Designing a minibinder against a Prevotella DUF2693 domain

The binder covers a mostly helical surface of a DUF2693 domain-containing protein from Prevotella sp., where exposed hydrophobic side chains lie between serines at one end and arginines at the other.

Target sequence: MMSKTISIQTDESRRMMSSWTLELANWLMSEKDMTRREAFLKAHLVRRLLDGLGQGVVVFQYRKENGEIRQARGTLCPGVSEDFDHYEYKRDDSDAFSCADERGVYVYFDLDRRAFRSFAAWRLVEVITEN

Starting binder, 94 residues: SLLKKLLKMMRDIKKINNPDDMLELVEEYKEEAKEEYKKVKKYLSEEEKAIVEGVLDNFQNIIDQLKEKGDKVDLEEIRKKLAWFEELIEEYLQ

Computed backbone of the complex, before any changes:
């Protein structure tokens, strides 16, 4: 049954996603010297951002390496930008969508710059809008 | 408060040695916590909502593992994850 198959996939996905946030939090505690509270909040915010980028357009803020705050308007959702959609149609997406969980660095398509950019989990400041 | 209630729930779950008994308790506690969360959600800070949702996700993960693995489940792994969230809440309440 299609319905039962979708339900099983949803349950498996939820289990994996729950573990993802905890794993990122533990990494932030270990590698970025965050308290458990700081690390969990940051991991949860990153997860919320990545989920939103997959659903549409998100406006968010992060600190660049030089300390300056960047406000970005981004997506990872097909169908919201021709520049992004052409990227999906023309290339193997493995590198462009690779999760940087190993290093805590994540990519997004910047709609104002028409290019991919990245941010570091420990430098994420705020998620302003979600679709 | 809901966070103190969650601490008590997690401590109760950790004491259970029988996987079937643990499953029954976690299912009951998840539904109870979900109902309480619905009532108080609008009064909680963003941080508090994140913590509650994290605990509820963990309860669901435990339910899924117990249903899938039965007697083969690693109860100590479950207890360690519960303890992780207990520490989170304790840090928040201090």
């Amino acid at each position: 049954m299609m319905s039962k198959t979708i339900s099983i996939q949803t349950d498996e996905s939820r289990r994996m996603m729950s573990s993802w946030t905890l794993e990122l939090a533990n990494w932030l505690m270990s590698e970025k010297d965050m308290t458990r509270r700081e690390a969990f909040l940051k991991a949860h915010l990153v997860r919320r951002l990545l989920d939103g980028l997959g659903q549409g357009v998100v406006v968010f803020q992060y600190r660049k390496e030089n300390g300056e705050i960047r406000q970005a308007r981004g997506t990872l959702c097909p169908g919201v930008s021709e520049d992004f959609d052409h990227y999906e149609y023309k290339r193997d997406d493995s590198d462009a969508f690779s999760c940087a969980d190993e290093r805590g660095v994540y990519v997004y398509f910047d709609l104002d710059r028409r290019a991919f950019r990245s941010f570091a989990a420990w430098r994420l400041v705020e998620v302003i809008t979600e679709n | 408060s809901l966070l103190k209630k969650l601490l008590k729930m997690m401590r109760d779950i950790k004491k259970i040695n029988n996987p079937d008994d643990m499953l029954e308790l976690v299912e009951e506690y998840k539904e109870e916590a979900k109902e309480e969360y619905k009532k108080v959600k609008k009064y909680l800070s963003e941080e508090e909502k994140a913590i509650v949702e994290g605990v509820l996700d963990n309860f669901q993960n435990i339910i899924d593992q117990l249903k899938e693995k039965g007697d083969k489940v690693d109860l100590e792994e479950i207890r360690k994850k519960l303890a992780w969230f207990e520490e989170l809440i304790e840090e928040y309440l201090q």

All structures and outcomes here are computed, with effects on binding inferred from models of the complex rather than measured.

At the start, binder helix 3 runs past target Ser18, Arg37, Leu41 and His44, while helix 4 covers target Leu22, Ala25, Asn26, Arg36, Arg37 and Phe40. Each variant is compared with the parent sequence, meaning the best design so far. All mutations are in the binder.

What do G54P and N61K do to the starting design?

Result: The variant is predicted to bind far worse, and has no reliable docked structure. Gly54 and Asn61, both in helix 3, only graze target Phe40 and Ser18, respectively. Proline may distort the helix, though lysine could also contribute.

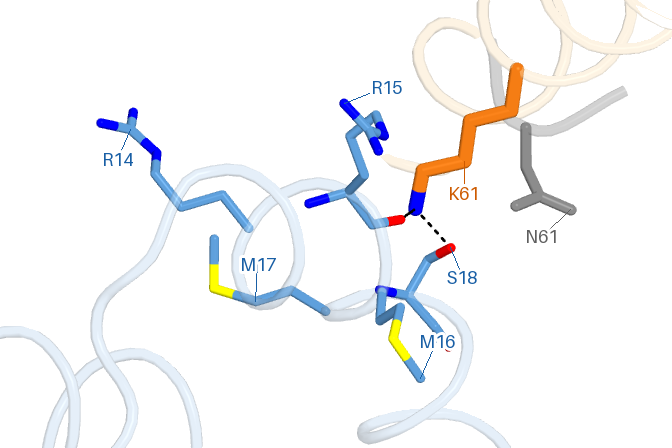
N61K near target Met16, Met17 and Ser18, with the old side chain gray, the new one orange and target residues blue. These views use one predicted model apiece and draw its polar contacts as dashes; the discussion ignores those that don't recur across predictions.

How does the binder respond to E87M and E91F?

Result: These mutations are expected to reduce affinity sharply. Both helix 4 glutamates lie against target Arg36, and Glu91 forms a salt bridge with it. Hydrophobic replacements cannot pair with that charge, which may be why the model finds no convincing placement.

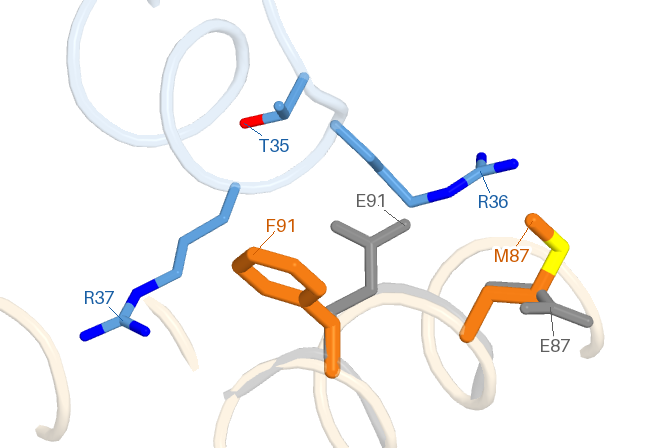
E87M and E91F, overlaid on the parent's pose, by target Thr35, Arg36 and Arg37.

What follows from N61D with L88Q?

Result: Binding is predicted to be much worse. Asp61 gains a hydrogen bond to target Ser18, but Gln88 in helix 4 keeps only Arg36 and Phe40 of leucine's target partners, losing Arg37. Binder Tyr92 also leaves Arg37. Poorer packing here plausibly outweighs the new bond.

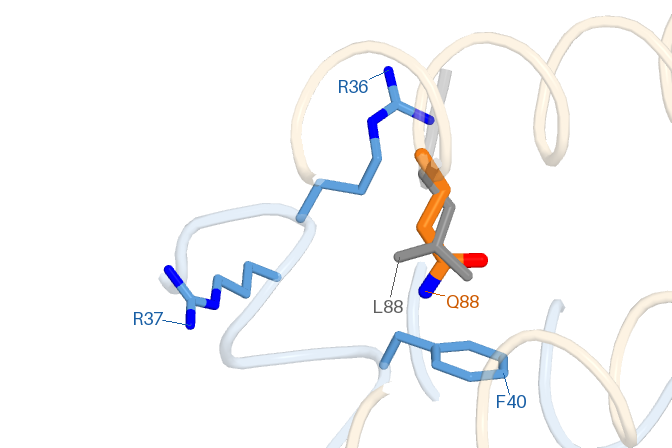
L88Q beside target Arg36, Arg37 and Phe40.

What is the effect of E46Y, D64E and L88R?

Result: The set is predicted to be very harmful, leaving no trustworthy model of the complex. Positions 46 and 64 in helix 3 have no consistent target contact in the parent. Suspicion falls on Arg88, which would put a positive charge beside target Arg36 and Arg37.

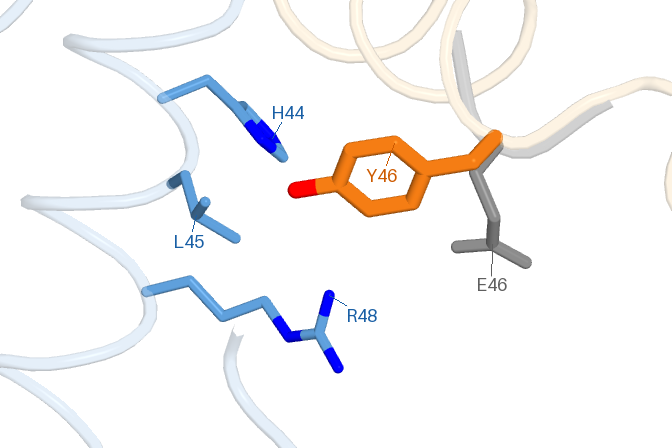
E46Y, overlaid on the parent's pose, near target His44, Leu45 and Arg48.

How do E68A, F85H and L88A fare?

Result: A large drop in affinity is expected, and the binding position becomes uncertain. Glu68 in helix 3 has no lasting target contact, whereas Phe85 and Leu88 both cover target Phe40. A more polar ring and a much smaller side chain probably cover it poorly.

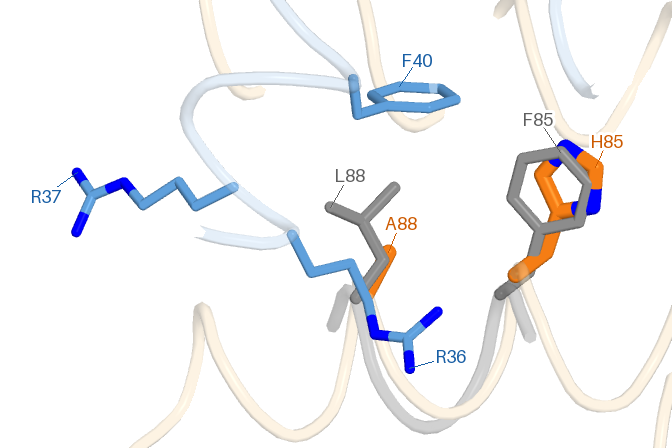
F85H and L88A with target Arg36, Arg37 and Phe40.

What happens with N61E and D64S?

Result: This variant is predicted to bind better and becomes the parent sequence. Where Asn61 only brushed target Ser18, Glu61 lies against Met16, Ser18 and Ser19, hydrogen bonding to both serines and to the backbone of Ser19. Ser64 now touches target Met16, and binder Asn58 gains a hydrogen bond to Ser18. Glutamate's reach and its ability to accept hydrogen bonds seem to suit this site, although either mutation may contribute.

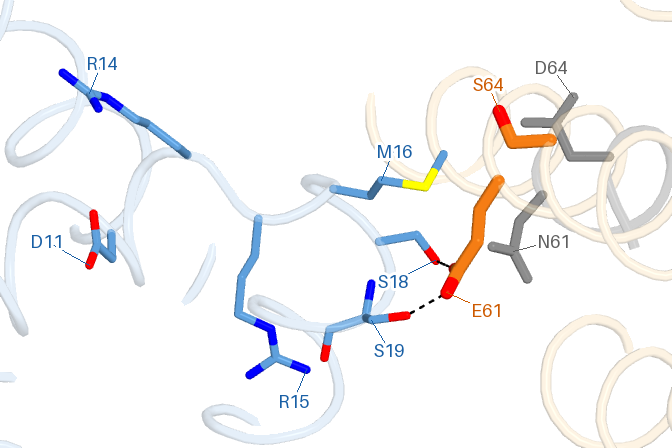
N61E and D64S near target Met16, Ser18 and Ser19.

What do S64V, F85V and L88I do to this parent?

Result: They are expected to reduce affinity greatly. Val64 loses target Met16, Val85 keeps Leu22 but loses Phe40, and Ile88 loses Arg37. Binder Asn58 also gives up its hydrogen bond. New salt bridges, from binder Asp57 to target Arg47 and binder Glu87 to target Arg36, apparently cannot make up for the thinner packing.

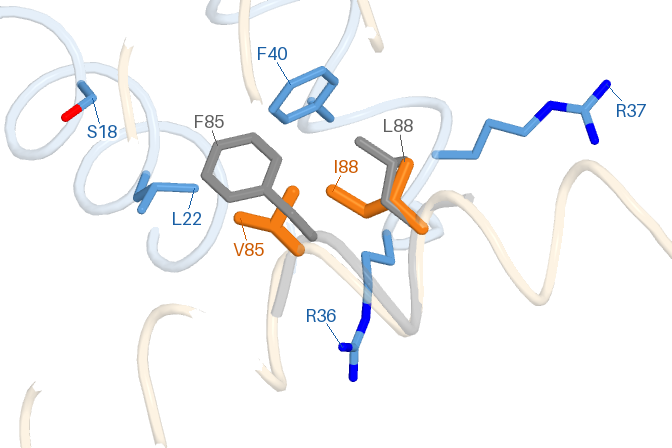
F85V and L88I among target Leu22, Arg36, Arg37 and Phe40.

How does the pair N58R and E61K compare?

Result: It is predicted to bind far worse. Arg58 loses asparagine's hydrogen bond to target Ser18, and Lys61 only skims Ser18 and Ser19. These long, positive side chains donate hydrogen bonds, so they probably cannot replace acceptors facing serine hydroxyls and backbone NH groups.

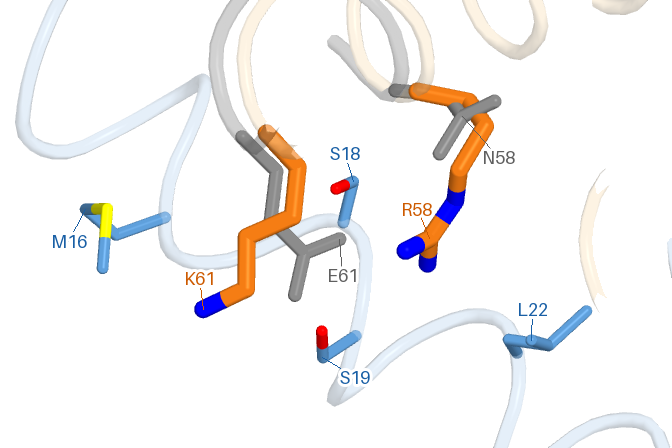
N58R and E61K near target Ser18, Ser19 and Leu22.

What comes of D57H, E87V and E91K?

Result: The combination is predicted to be very harmful, and no dependable complex emerges. In the parent, Asp57 in helix 3 touches target Met17, Glu87 rests on Arg36, and Glu91 lightly contacts Thr35, Arg36 and Arg37. Removing acids and adding a lysine near the arginines probably worsens the charge match.

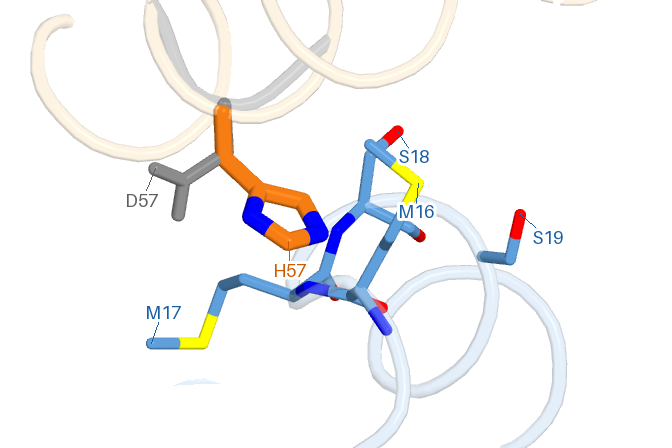
D57H, overlaid on the parent's pose, near target Met16, Met17 and Ser18.

What changes with E47R and Y92L?

Result: The variant is predicted to bind worse. Binder Arg47 in helix 3 still touches target Leu41, but glutamate's salt bridge to Arg37 gives way to a close approach of like charges. Leu92 in helix 4 hardly reaches Arg37, against which tyrosine packed. Both changes plausibly cost more than is gained from new contacts of binder Ile51 with target Phe40 and binder Glu87 with target Arg36.

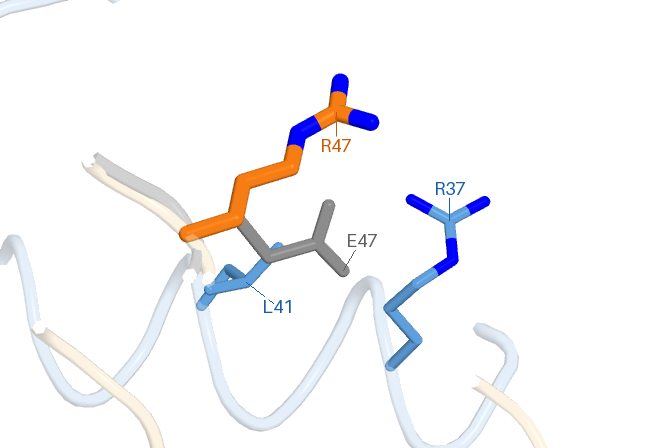
E47R beside target Arg37 and Leu41.

How do E47S, E61K and E91T affect binding?

Result: Affinity is expected to fall steeply, and the model cannot place the binder with confidence. The mutations remove the acid paired with target Arg37, the acid bonded to Ser18 and Ser19, and an acid near Arg36. Both ends of the interface probably suffer.

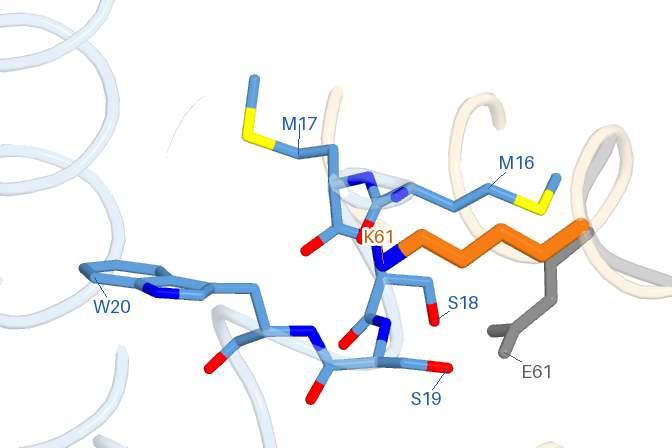
E61K, overlaid on the parent's pose, near target Met16, Ser18 and Ser19.

What is the outcome of Q60P, K81R and L88Y?

Result: Much worse binding is predicted. In helix 4, Tyr88 keeps all of leucine's target partners, while Arg81 keeps lysine's hydrogen bond to target Ser19 but loses Leu22. Pro60 loses a faint contact with target Met16, and neighboring Glu61 loses hydrogen bonds to both serines. Proline may disturb helix 3, but the bulky tyrosine could also shift the fit.

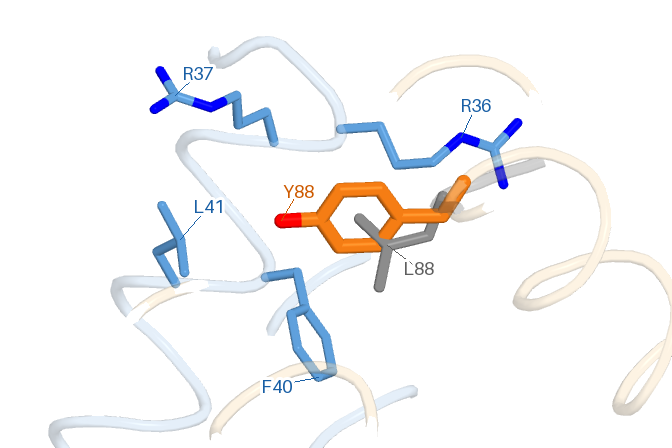
L88Y with target Arg36, Arg37, Phe40 and Leu41.

Where do E47Q, F85Y and L88K lead?

Result: They are predicted to be very harmful, with no credible docking. Binder Gln47 cannot form a salt bridge with target Arg37, Tyr85 adds a hydroxyl near Leu22 and Phe40, and Lys88 brings positive charge toward Arg36 and Arg37. Any of these could be responsible.

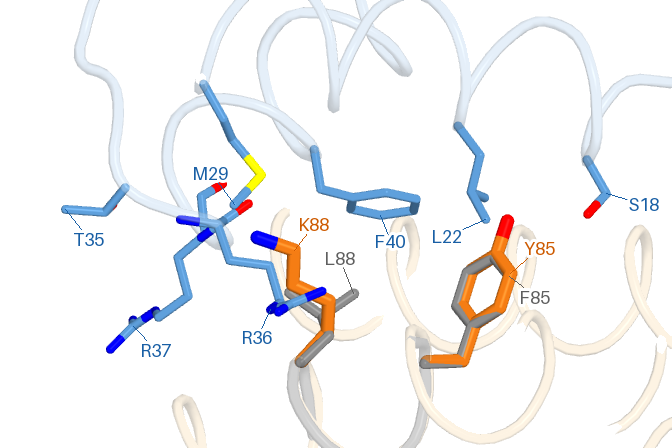
F85Y and L88K, overlaid on the parent's pose, near target Leu22, Arg36, Arg37 and Phe40.

What about E47D, K81N and W84F?

Result: Together they are expected to enhance affinity, and all are carried into the new parent sequence. Asp47 preserves the salt bridge to target Arg37 and the contact with Leu41. Asn81 stays on target Leu22 but loses the hydrogen bond to Ser19. Phe84 in helix 4 retains tryptophan's packing on target Leu22, Ala25, Arg36 and Phe40, and now rests on Asn26 without hydrogen bonding to it.

Elsewhere, binder Ile51 gains target Phe40, binder Asp57 leaves target Met17, and Glu61's bond to Ser18 moves to that residue's backbone. Smaller side chains may let the helices settle more snugly, but no single mutation can be credited.

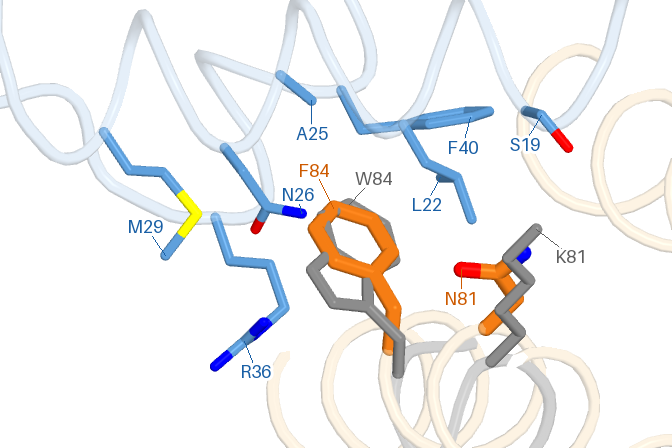
K81N and W84F near target Leu22, Ala25, Asn26, Arg36 and Phe40.

How does this parent respond to E61D, E87R and L88I?

Result: The mutations are expected to reduce affinity. The shorter Asp61 keeps the backbone hydrogen bonds but loses its other contacts with target Ser19. Arg87 replaces a salt bridge to target Arg36 with likely repulsion, and Ile88 again misses Arg37. Binder Ile51 and Phe84 also lose packing, so the cost is probably shared.

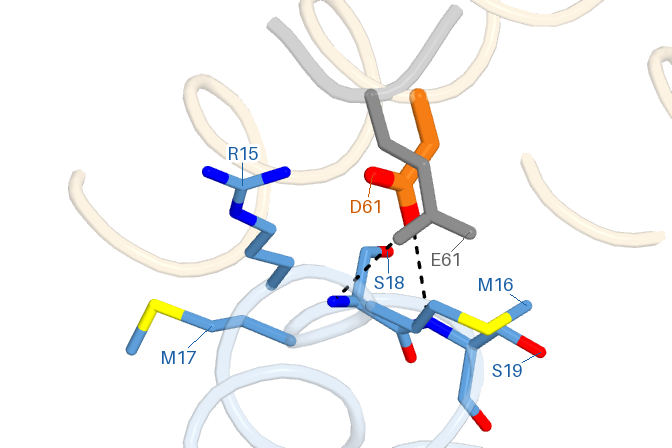
E61D beside target Met17, Ser18 and Ser19.

What do E27Q, E28K and K69H do?

Result: They are predicted to be harmless, with binding about the same, and the parent sequence is kept. Positions 27 and 28 in helix 2 and 69 in helix 3 make no consistent target contact before or after, which probably explains the tolerance. Binder Asp57 regains target Met17 without evident benefit.

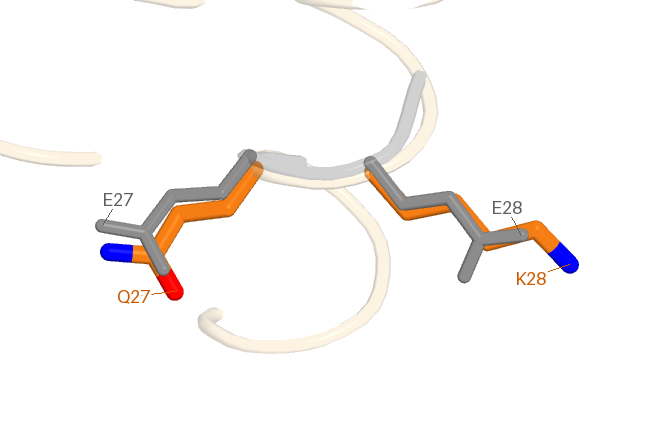
E27Q and E28K, with no target residue close enough to draw.

What is the effect of E61T with F84H?

Result: The variant is predicted to bind far worse and lacks a reliable binding position. Threonine is probably too short to reproduce Glu61's bonds to target Ser18 and Ser19. Histidine is more polar than either phenylalanine or tryptophan, and may fit poorly between target Leu22 and Phe40.

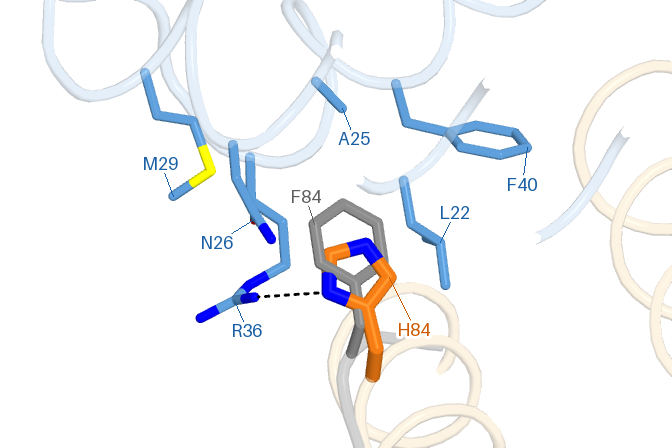
F84H among target Leu22, Ala25, Asn26, Arg36 and Phe40.

How do E61D, N81P and L88K fare?

Result: A large loss of affinity is expected, with no well-defined complex. Asp61 has less reach toward the target serines, Pro81 may disrupt helix 4 where it meets target Leu22, and Lys88 would crowd positive charge against Arg36 and Arg37.

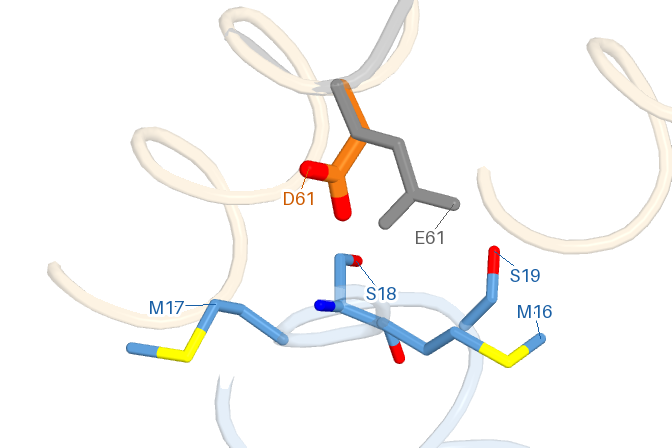
E61D, overlaid on the parent's pose, near target Met17, Ser18 and Ser19.

The best design overall carries E47D, N61E, D64S, K81N and W84F. It is predicted to bind better than the starting design, and its interface is modelled with confidence.

Final binder: SLLKKLLKMMRDIKKINNPDDMLELVEEYKEEAKEEYKKVKKYLSEDEKAIVEGVLDNFQEIISQLKEKGDKVDLEEIRKNLAFFEELIEEYLQ

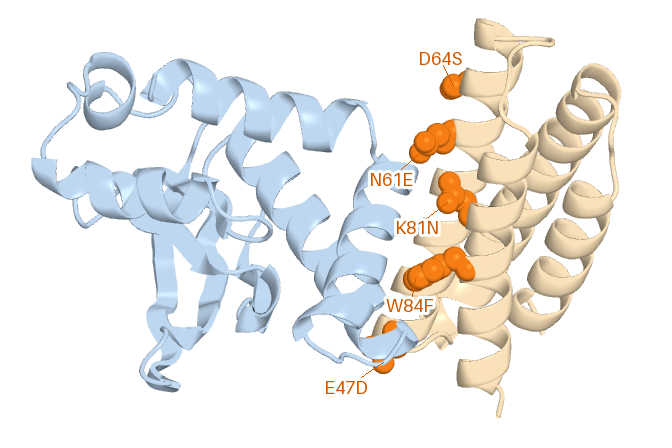
The whole final complex, with the target pale blue, the binder pale orange and side chains that differ from the start as orange spheres.

The predictions favor a hydrophobic center with acidic flanks, though mutations always came in groups, so each positional preference is an inference. In the center, binder Phe84, Phe85, Leu88 and Ile51 cover target Phe40, while both phenylalanines and Asn81 cover target Leu22. Position 84 suits a hydrophobic aromatic ring and position 85 suits phenylalanine. Every variant replacing Leu88 is predicted to bind worse, even with isoleucine.

On one flank, the models favor acids at binder positions 47, 87 and 91 for target Arg37 and Arg36, with Tyr92 resting on Arg37. Along helix 3, binder Ala50 meets target His44 and binder Asp57 pairs with target Arg47. On the other flank, they favor glutamate at position 61, long enough to engage both the backbone and a side chain at target Ser18 and Ser19.

The predictions argue against positive charges facing the target's arginines or this serine pair, smaller or polar replacements for Phe85 and Leu88, and prolines in the contacting helices.